A phenylalanine sits on a helix of the target, a UPF0033 domain-containing protein from unclassified Candidatus Micrarchaeota. With a nearby proline, valine and isoleucine, it forms a hydrophobic patch bordered by mostly acidic and polar side chains. A nanobody (VHH) was modelled against this patch, and each trial edited the baseline, meaning the best design so far. All structures and outcomes here were computed, and none was checked by experiment.

Target sequence: MTSNHPKRFDYSIDLTGERCPDTFVYTRIKIDELLEEGNKGNVLRAIYDSVESWNNVFQTLTGEGLSVEKTTEKINSKDVWVLYITLSFPLPGNK

Starting nanobody, numbered sequentially along the chain: QVQLQESGGGLVQPGGSLRLSCAASGFTVSNSFLSWVRQAPGEGREWVSYIIGSKGPTYYARSVKGRFTIARDNVKNTLYLLMDSLKSDDTAVYYCARISFDSSLGILREHWGQGTQVTVSS

The two are predicted to dock like this:
Amino acid sequence: MTSNHPKRFDYSIDLTGERCPDTFVYTRIKIDELLEEGNKGNVLRAIYDSVESWNNVFQTLTGEGLSVEKTTEKINSKDVWVLYITLSFPLPGNK
Amino acid sequence: QVQLQESGGGLVQPGGSLRLSCAASGFTVSNSFLSWVRQAPGEGREWVSYIIGSKGPTYYARSVKGRFTIARDNVKNTLYLLMDSLKSDDTAVYYCARISFDSSLGILREHWGQGTQVTVSS
């Protein structure tokens, strides 16, 4: 059983009920909006109910240079898959 | 297969306007996740705008909000970016992009056009 101790976060987005690619698109839009609002270094908690979305978003964001931590948590007695995303601009690179 | 082709860039004076087009083939724009992204020389990619799904919620970067409009034409299968009140900071190569899920490979996939240059000369 992974720890259920909540990590500190500044913002949250609930993407339960969504699937790829929607889960990535909405996560990316939220990240971009928060960065534009001056939230570099703050933490976004993103919630998924699809292991596939959770893994794909994690891989894509870490591949772009963001610091992301994966956790599992319970909401209303159901398992959810969670990302804690430290907000940063991606490094320059290929398009 | 999936292809995106941007056009409509050019040289424009500050305060001017341009309309960029992104002709799509291999998918329909009407219910796709589409975006405009720009890249100035020596900088990383900067998102400009998204248009999401069949209902078309739109999102804009703060630097362009109120000046740029994203739209699509389902008959021509084309995405547009209408740019007004252009500033020198808008100088960049503009790309259109599609985000999709490749079920055969189990991965998220981005498809990009070749880009169109916008130059705002001060």
């Amino acid at each position: 059983m992974t720890s259920n101790h909540p990590k500190r976060f500044d913002y949250s987005i609930d993407l339960t009920g969504e699937r790829c690619p929607d889960t990535f698109v909405y996560t990316r839009i939220k990240i971009d909006e928060l960065l534009e609002e001056g939230n570099k270094g703050n933490v976004l908690r993103a919630i998924y109910d699809s292991v596939e979305s959770w893994n794909n978003v994690f891989q894509t964001l870490t591949g772009e240079g963001l610091s992301v931590e994966k956790t599992t948590e319970k909401i209303n007695s159901k398992d959810v898959w969670v990302l804690y995303i430290t907000l940063s601009f991606p490094l320059p690179g290929n398009k | 297969q999936v292809q995106l082709q941007e056009s409509g860039g050019g040289l424009v004076q500050p305060g001017g306007s341009l309309r960029l087009s992104c002709a799509a083939s291999g998918f329909t724009v009407s219910n796709s996740f589409l975006s405009w992204v720009r890249q100035a020389p020596g900088e990383g990619r900067e998102w400009v705008s998204y248009i999401i799904g069949s209902k078309g919620p739109t999102y804009y970067a703060r630097s362009v909000k109120g000046r740029f409009t994203i739209a699509r034409d389902n008959v021509k299968n084309t995405l547009y970016l209408l740019m007004d009140s252009l500033k020198s900071d808008d100088t960049a190569v503009y790309y259109c992009a599609r985000i999709s899920f490749d079920s055969s490979l189990g991965i998220l996939r981005e498809h990009w056009g070749q880009g169109t240059q916008v130059t705002v000369s001060s």

## Trial 1: Tyr50 to Phe, Phe101 to Arg

The binder's Tyr50, in CDR2, lay against target Ile29 and hydrogen-bonded to Asp32, while its Phe101, in CDR3, touched target Cys20, Pro21 and Glu52. Changing them to Phe and Arg was predicted to be damaging. No reliable pose emerged. Losing the hydroxyl or bringing a charge to a partly nonpolar spot could each have been responsible.

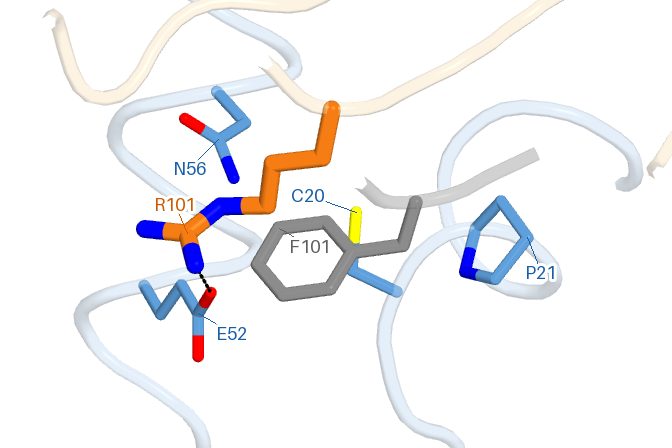
Phe101 to Arg, with the old side chain in gray, the new one in orange, and target Cys20, Pro21, Glu52 and Asn56 in blue. Dashes in these pictures mark polar contacts in a single prediction; the text follows the consensus of the predictions, so the two can differ.

## Trial 2: Tyr50 to Glu

Glutamate replaced the binder tyrosine that met target Ile29 and Asp32. Predicted affinity was far lower, and the complex could not be modelled with confidence. The edit probably cost the packing on the isoleucine and also set a negative charge against the aspartate.

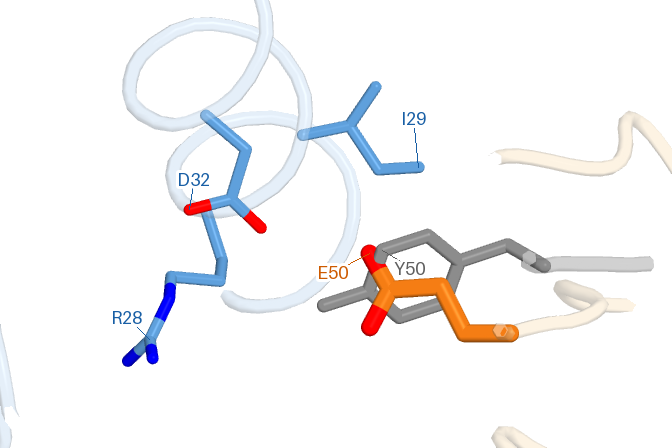
Tyr50 to Glu, beside target Arg28, Ile29 and Asp32.

## Trial 3: Tyr50 to Ala

The same tyrosine was cut back to a methyl group. This variant was inferior by the score and had no dependable pose. Alanine was presumably too short to cover target Ile29, and its side chain could offer Asp32 no hydrogen bond.

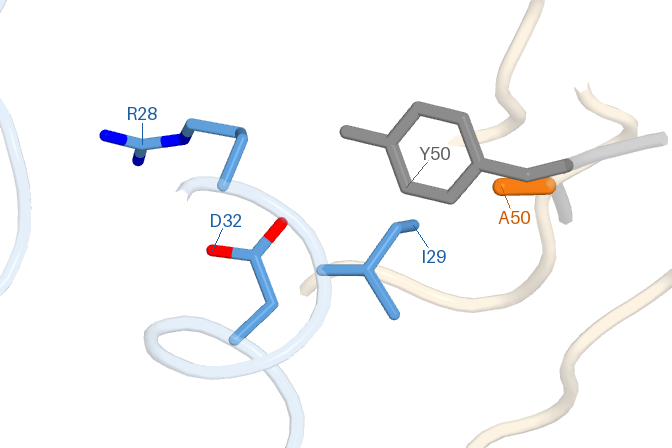
Tyr50 to Ala, with target Arg28, Ile29 and Asp32.

## Trial 4: Phe33 to Leu, Phe101 to Leu

Two binder rings became leucines: Phe33 in CDR1, which rested on target Pro21, Asp22 and Val25, and Phe101, which met target Cys20, Pro21 and Glu52. The pair lowered predicted affinity and left the placement uncertain. Since leucine is also hydrophobic, ring size or shape may have mattered at one or both positions.

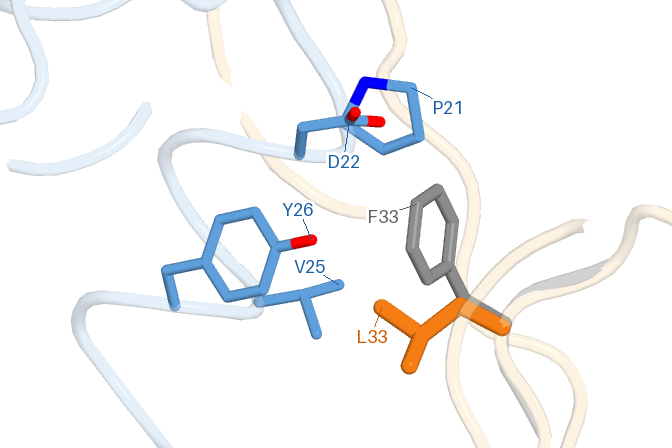
Phe33 to Leu, laid onto the baseline's pose near target Pro21, Asp22, Val25 and Tyr26.

## Trial 5: Tyr50 to Gly

Glycine removed the whole side chain that reached target Ile29 and Asp32. The edit was predicted to be damaging, so the starting design remained the baseline. There was no trustworthy pose to inspect, but the likely cost was the same lost packing and hydrogen bond as with alanine.

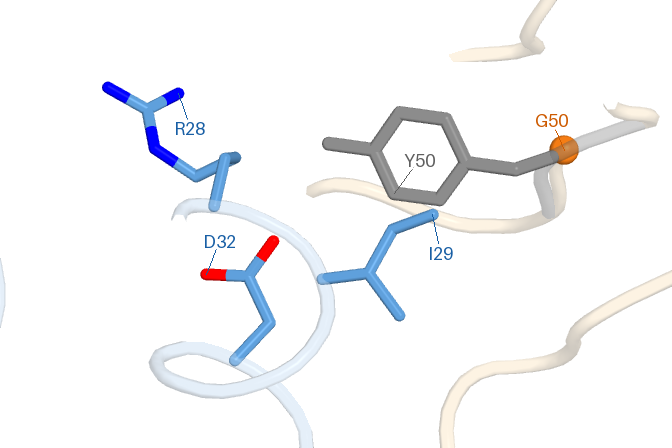
Tyr50 to Gly, laid onto the baseline's pose near target Arg28, Ile29 and Asp32.

## Trial 6: Leu108 to Val

In CDR3, Leu108 touched target Cys20, Pro21, Phe24 and Asn56. Shortening it to valine was predicted to be tolerated, with no clear gain, and the edit was not kept. Valine held on to target Phe24 and met Thr60 but gave up the other contacts. Elsewhere, binder Tyr59 reached target Tyr26 and binder Phe101 reached target Asn56, while some packing on target Asp22 and Val25 was lost. These changes seem to have cancelled out.

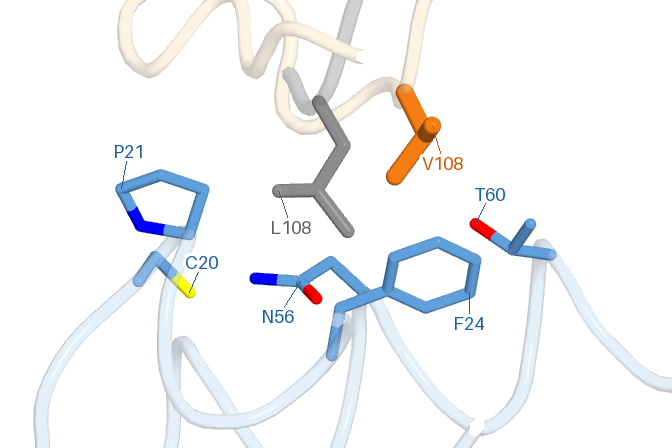
Leu108 to Val, among target Cys20, Pro21, Phe24, Asn56 and Thr60.

## Trial 7: Phe33 to Tyr

This edit added a hydroxyl to the CDR1 ring lying on target Pro21, Asp22 and Val25. Predicted affinity was higher, and the variant became the baseline. Tyr33 kept that packing and hydrogen-bonded to target Asp22, which probably explains the gain: the ring already sat beside a carboxylate and now had a donor for it. The backbone of binder Ser63 also bonded to target Glu36, while binder Arg45 stopped packing against target Lys95.

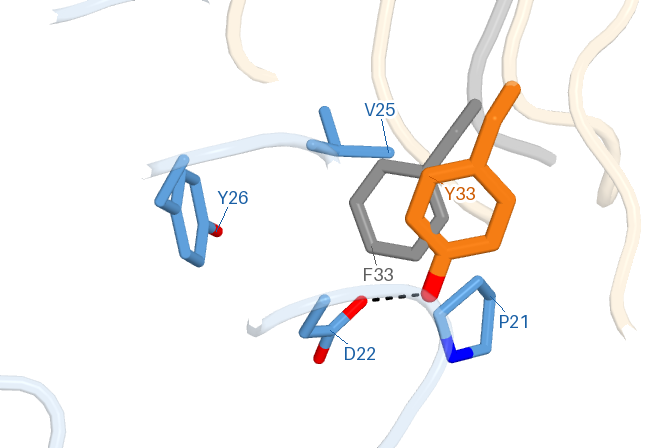
Phe33 to Tyr, with target Pro21, Asp22, Val25 and Tyr26.

## Trial 8: Tyr50 to Phe

Here the only change was removal of the Tyr50 hydroxyl that bonded to target Asp32. By the score, the result was inferior to the new baseline. Phe50 lay against target Val25 and Ile29, but the hydrogen bond was gone. This suggests that the hydroxyl contributed something beyond the packing of the ring.

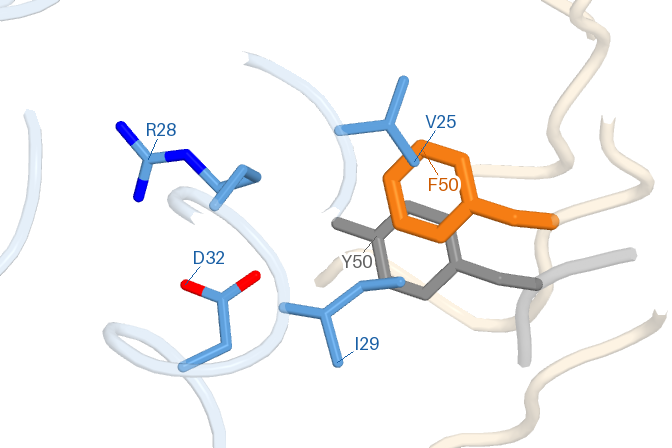
Tyr50 to Phe, beside target Val25, Arg28, Ile29 and Asp32.

## Trial 9: Tyr33 to Met, Gly106 to Asp

Methionine replaced binder Tyr33, which covered target Pro21 and Val25 and bonded to Asp22. Aspartate replaced Gly106 in CDR3, whose backbone bonded to target Asn56. Together the edits were predicted to be damaging, and no convincing pose was found. Methionine lacks both ring and hydroxyl, and aspartate may have strained the loop, but their effects could not be separated.

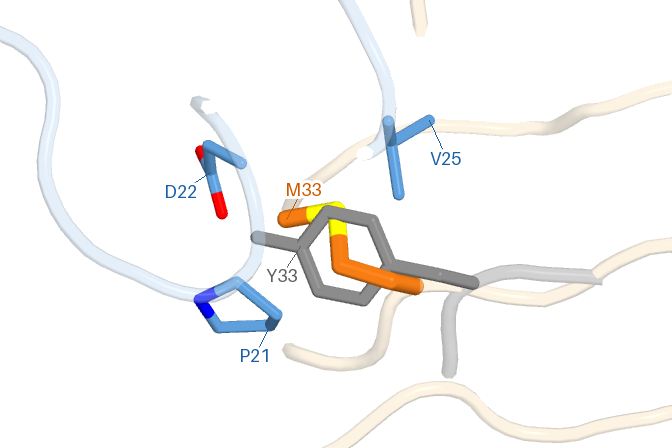
Tyr33 to Met, with target Pro21, Asp22 and Val25.

## Trial 10: Phe101 to Ser

A small polar serine took the place of the CDR3 ring next to target Cys20, Pro21 and Glu52. Predicted affinity was lower, and the baseline stood. The new contacts were uncertain, though the result fits a preference for a bulky ring here, either to cover the target or to support the loop.

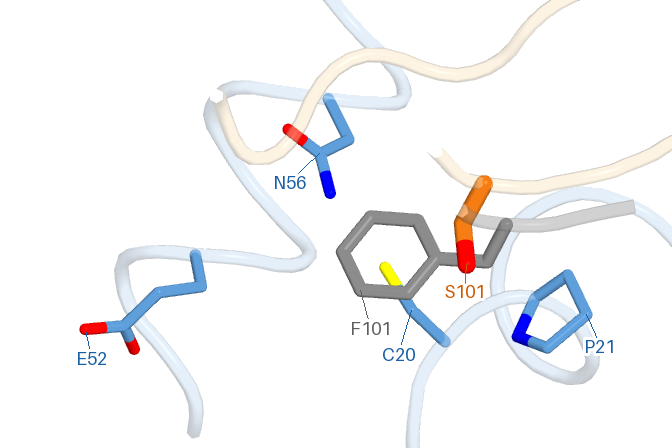
Phe101 to Ser, near target Cys20, Pro21, Glu52 and Asn56.

## Trial 11: Leu108 to Tyr

Binder Leu108, which in this baseline touched target Pro21, Phe24 and Asn56, was enlarged to tyrosine. The edit was predicted to be advantageous and was carried forward. Tyr108 sat against target Pro21 and Phe24, and its backbone hydrogen-bonded to Thr60. Aromatic rings pack well on proline and phenylalanine, so this one may have seated the loop better.

The surroundings shifted too. Binder Phe101 left target Cys20 and Pro21 for Asn56, and binder Tyr59 met target Tyr26. The target's Glu36 gained a hydrogen bond from binder Trp47 and lost packing from binder Arg62.

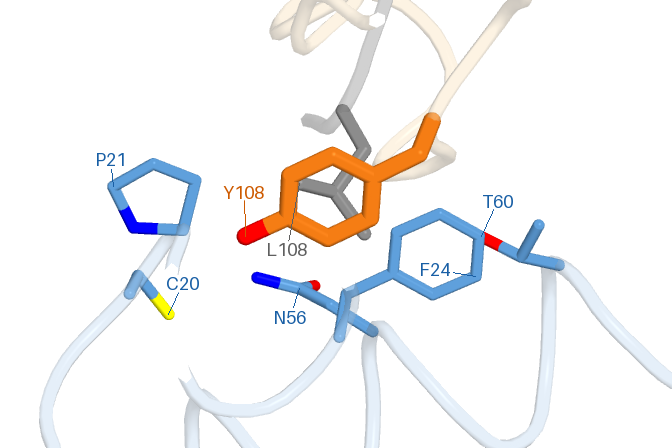
Leu108 to Tyr, among target Cys20, Pro21, Phe24, Asn56 and Thr60.

## Trial 12: Tyr50 to Trp, Ile99 to Met

Binder Tyr50, the partner of target Ile29 and Asp32, became tryptophan, and Ile99 in CDR3, which touched target Phe24 and Val25, became methionine. Predicted affinity was about the same, and neither edit was kept. Trp50 covered target Val25 and Ile29 without bonding to Asp32, while Met99 added target Pro21 to the isoleucine's contacts. Target Glu36 traded a hydrogen bond with binder Trp47 for one with binder Ser63. Extra packing from either edit may have offset the lost bond to the aspartate.

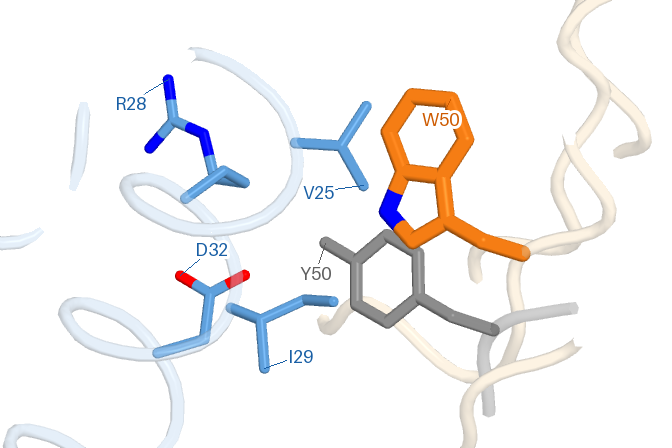
Tyr50 to Trp, beside target Val25, Arg28, Ile29 and Asp32.

## Trial 13: Glu110 to Asp

Glu110 in CDR3, which only grazed target Lys95, was shortened by one methylene. The variant was superior by the score and became the baseline. Asp110 formed a salt bridge with target Arg28, although it also came near the like charge of Glu64, and binder Trp47 lost its bond to target Glu36. The shorter side chain apparently placed its carboxylate well enough to outweigh those costs.

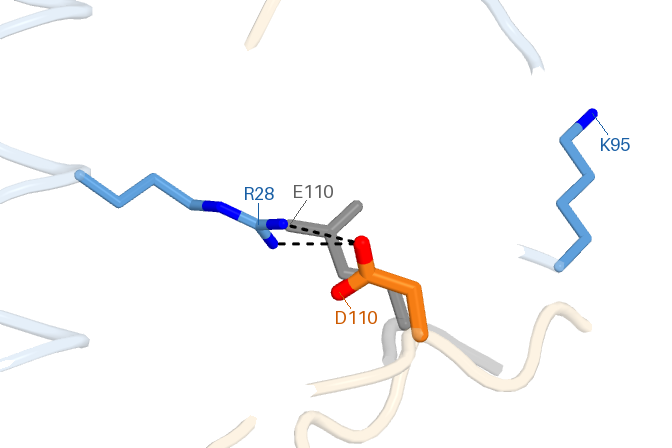
Glu110 to Asp, with target Arg28 and Lys95.

## Trial 14: Leu105 to Tyr

Leu105 in CDR3 had no consistent contact with the target. Replacing it with tyrosine was predicted to be severely damaging, and the binder could not be placed reliably. The contacts do not explain this result, though a change in loop shape is one possibility.

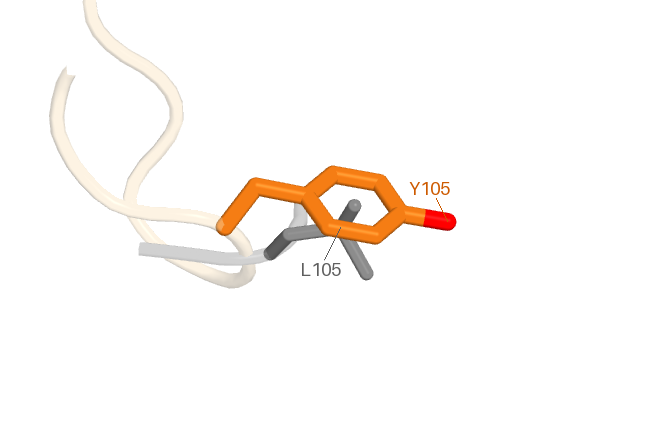
Leu105 to Tyr, with no target residue close enough to be drawn.

## Trial 15: Tyr108 to Pro

Proline replaced binder Tyr108, whose ring lay on target Pro21 and Phe24 and whose backbone bonded to Thr60. The variant was far inferior by the score, with no credible pose. Proline removes the aromatic ring, restricts the backbone and has no amide hydrogen. Because the similarly small valine had been tolerated in an earlier baseline, backbone disruption seems a likelier cause than size alone.

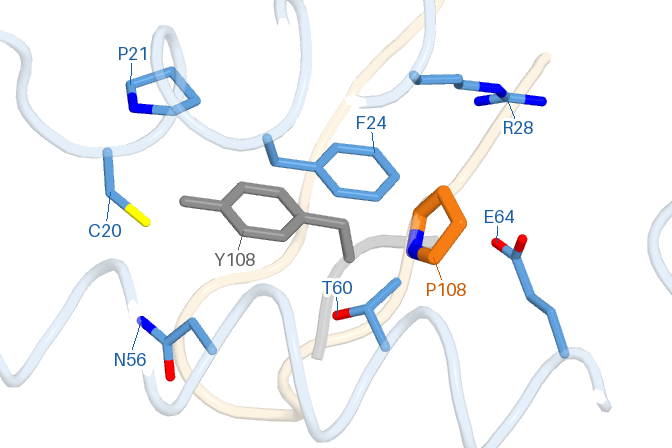
Tyr108 to Pro, among target residues including Pro21, Phe24, Asn56 and Thr60.

## Trial 16: Ile52 to Leu, Ile107 to Ala

Ile52 in CDR2, then touching target Val25 and Ile29, became leucine, and Ile107 in CDR3, against target Gln59 and Thr60, became alanine. Predicted affinity was higher, and both edits were kept. Leu52 retained its neighbours and also reached target Tyr26, Ala107 still met target Gln59 and Thr60, and binder Arg62 gained a salt bridge with target Glu37. Leucine's branching may have fitted the helix better, or alanine may have eased crowding, but neither edit was tested alone.

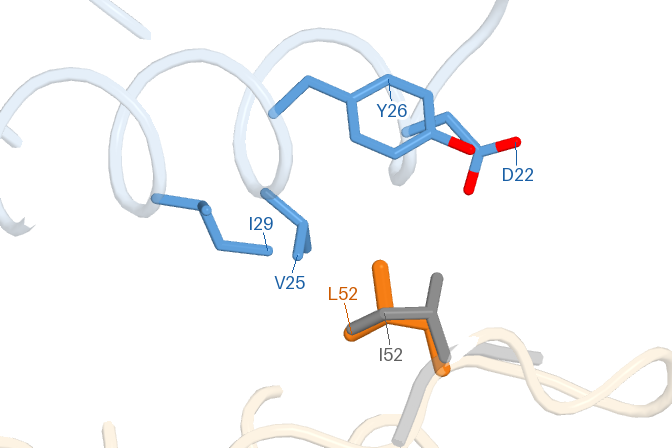
Ile52 to Leu, with target Asp22, Val25, Tyr26 and Ile29.

## The resulting design and what the target wants

The best design came from trial 16 and was far superior to the start by the score, with a confidently predicted interface. It carried Phe33 to Tyr, Ile52 to Leu, Ile107 to Ala, Leu108 to Tyr and Glu110 to Asp.

Final sequence: QVQLQESGGGLVQPGGSLRLSCAASGFTVSNSYLSWVRQAPGEGREWVSYILGSKGPTYYARSVKGRFTIARDNVKNTLYLLMDSLKSDDTAVYYCARISFDSSLGAYRDHWGQGTQVTVSS

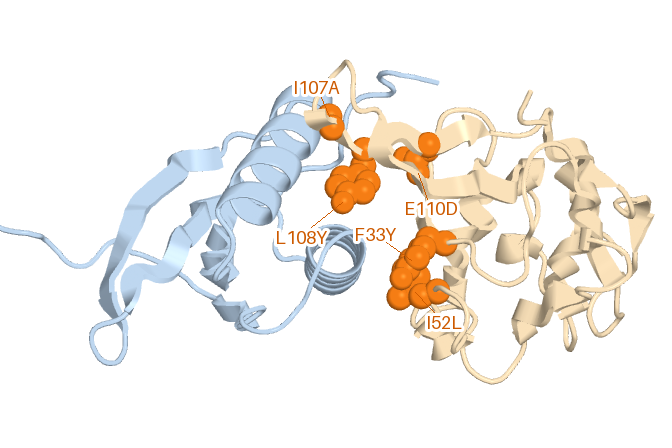
The whole final complex, with the target in pale blue, the binder in pale orange, and side chains that differ from the start as orange spheres.

The predictions favored covering the target's hydrophobic patch while pairing with the charges around it. Tyrosines at binder positions 33 and 50 did both, packing on the helix and bonding to target Asp22 and Asp32 respectively. An aromatic residue at binder position 108 suited target Pro21 and Phe24, with its backbone bonded to Thr60. Leucine at 52 and alanine at 107 were favored as a pair, while binder Ile99 and Phe101 supplied further packing. At the edges, the models favored a short acid at binder position 110 for target Arg28, and placed framework Trp47, Arg62 and Ser63 in polar contact with target Glu36 and Glu37.

On the binder, the predictions argued against a small or acidic residue at 50, or simply removing that tyrosine's hydroxyl. They also disfavored serine at 101, proline at 108, and tyrosine at 105, even though the leucine there made no steady contact.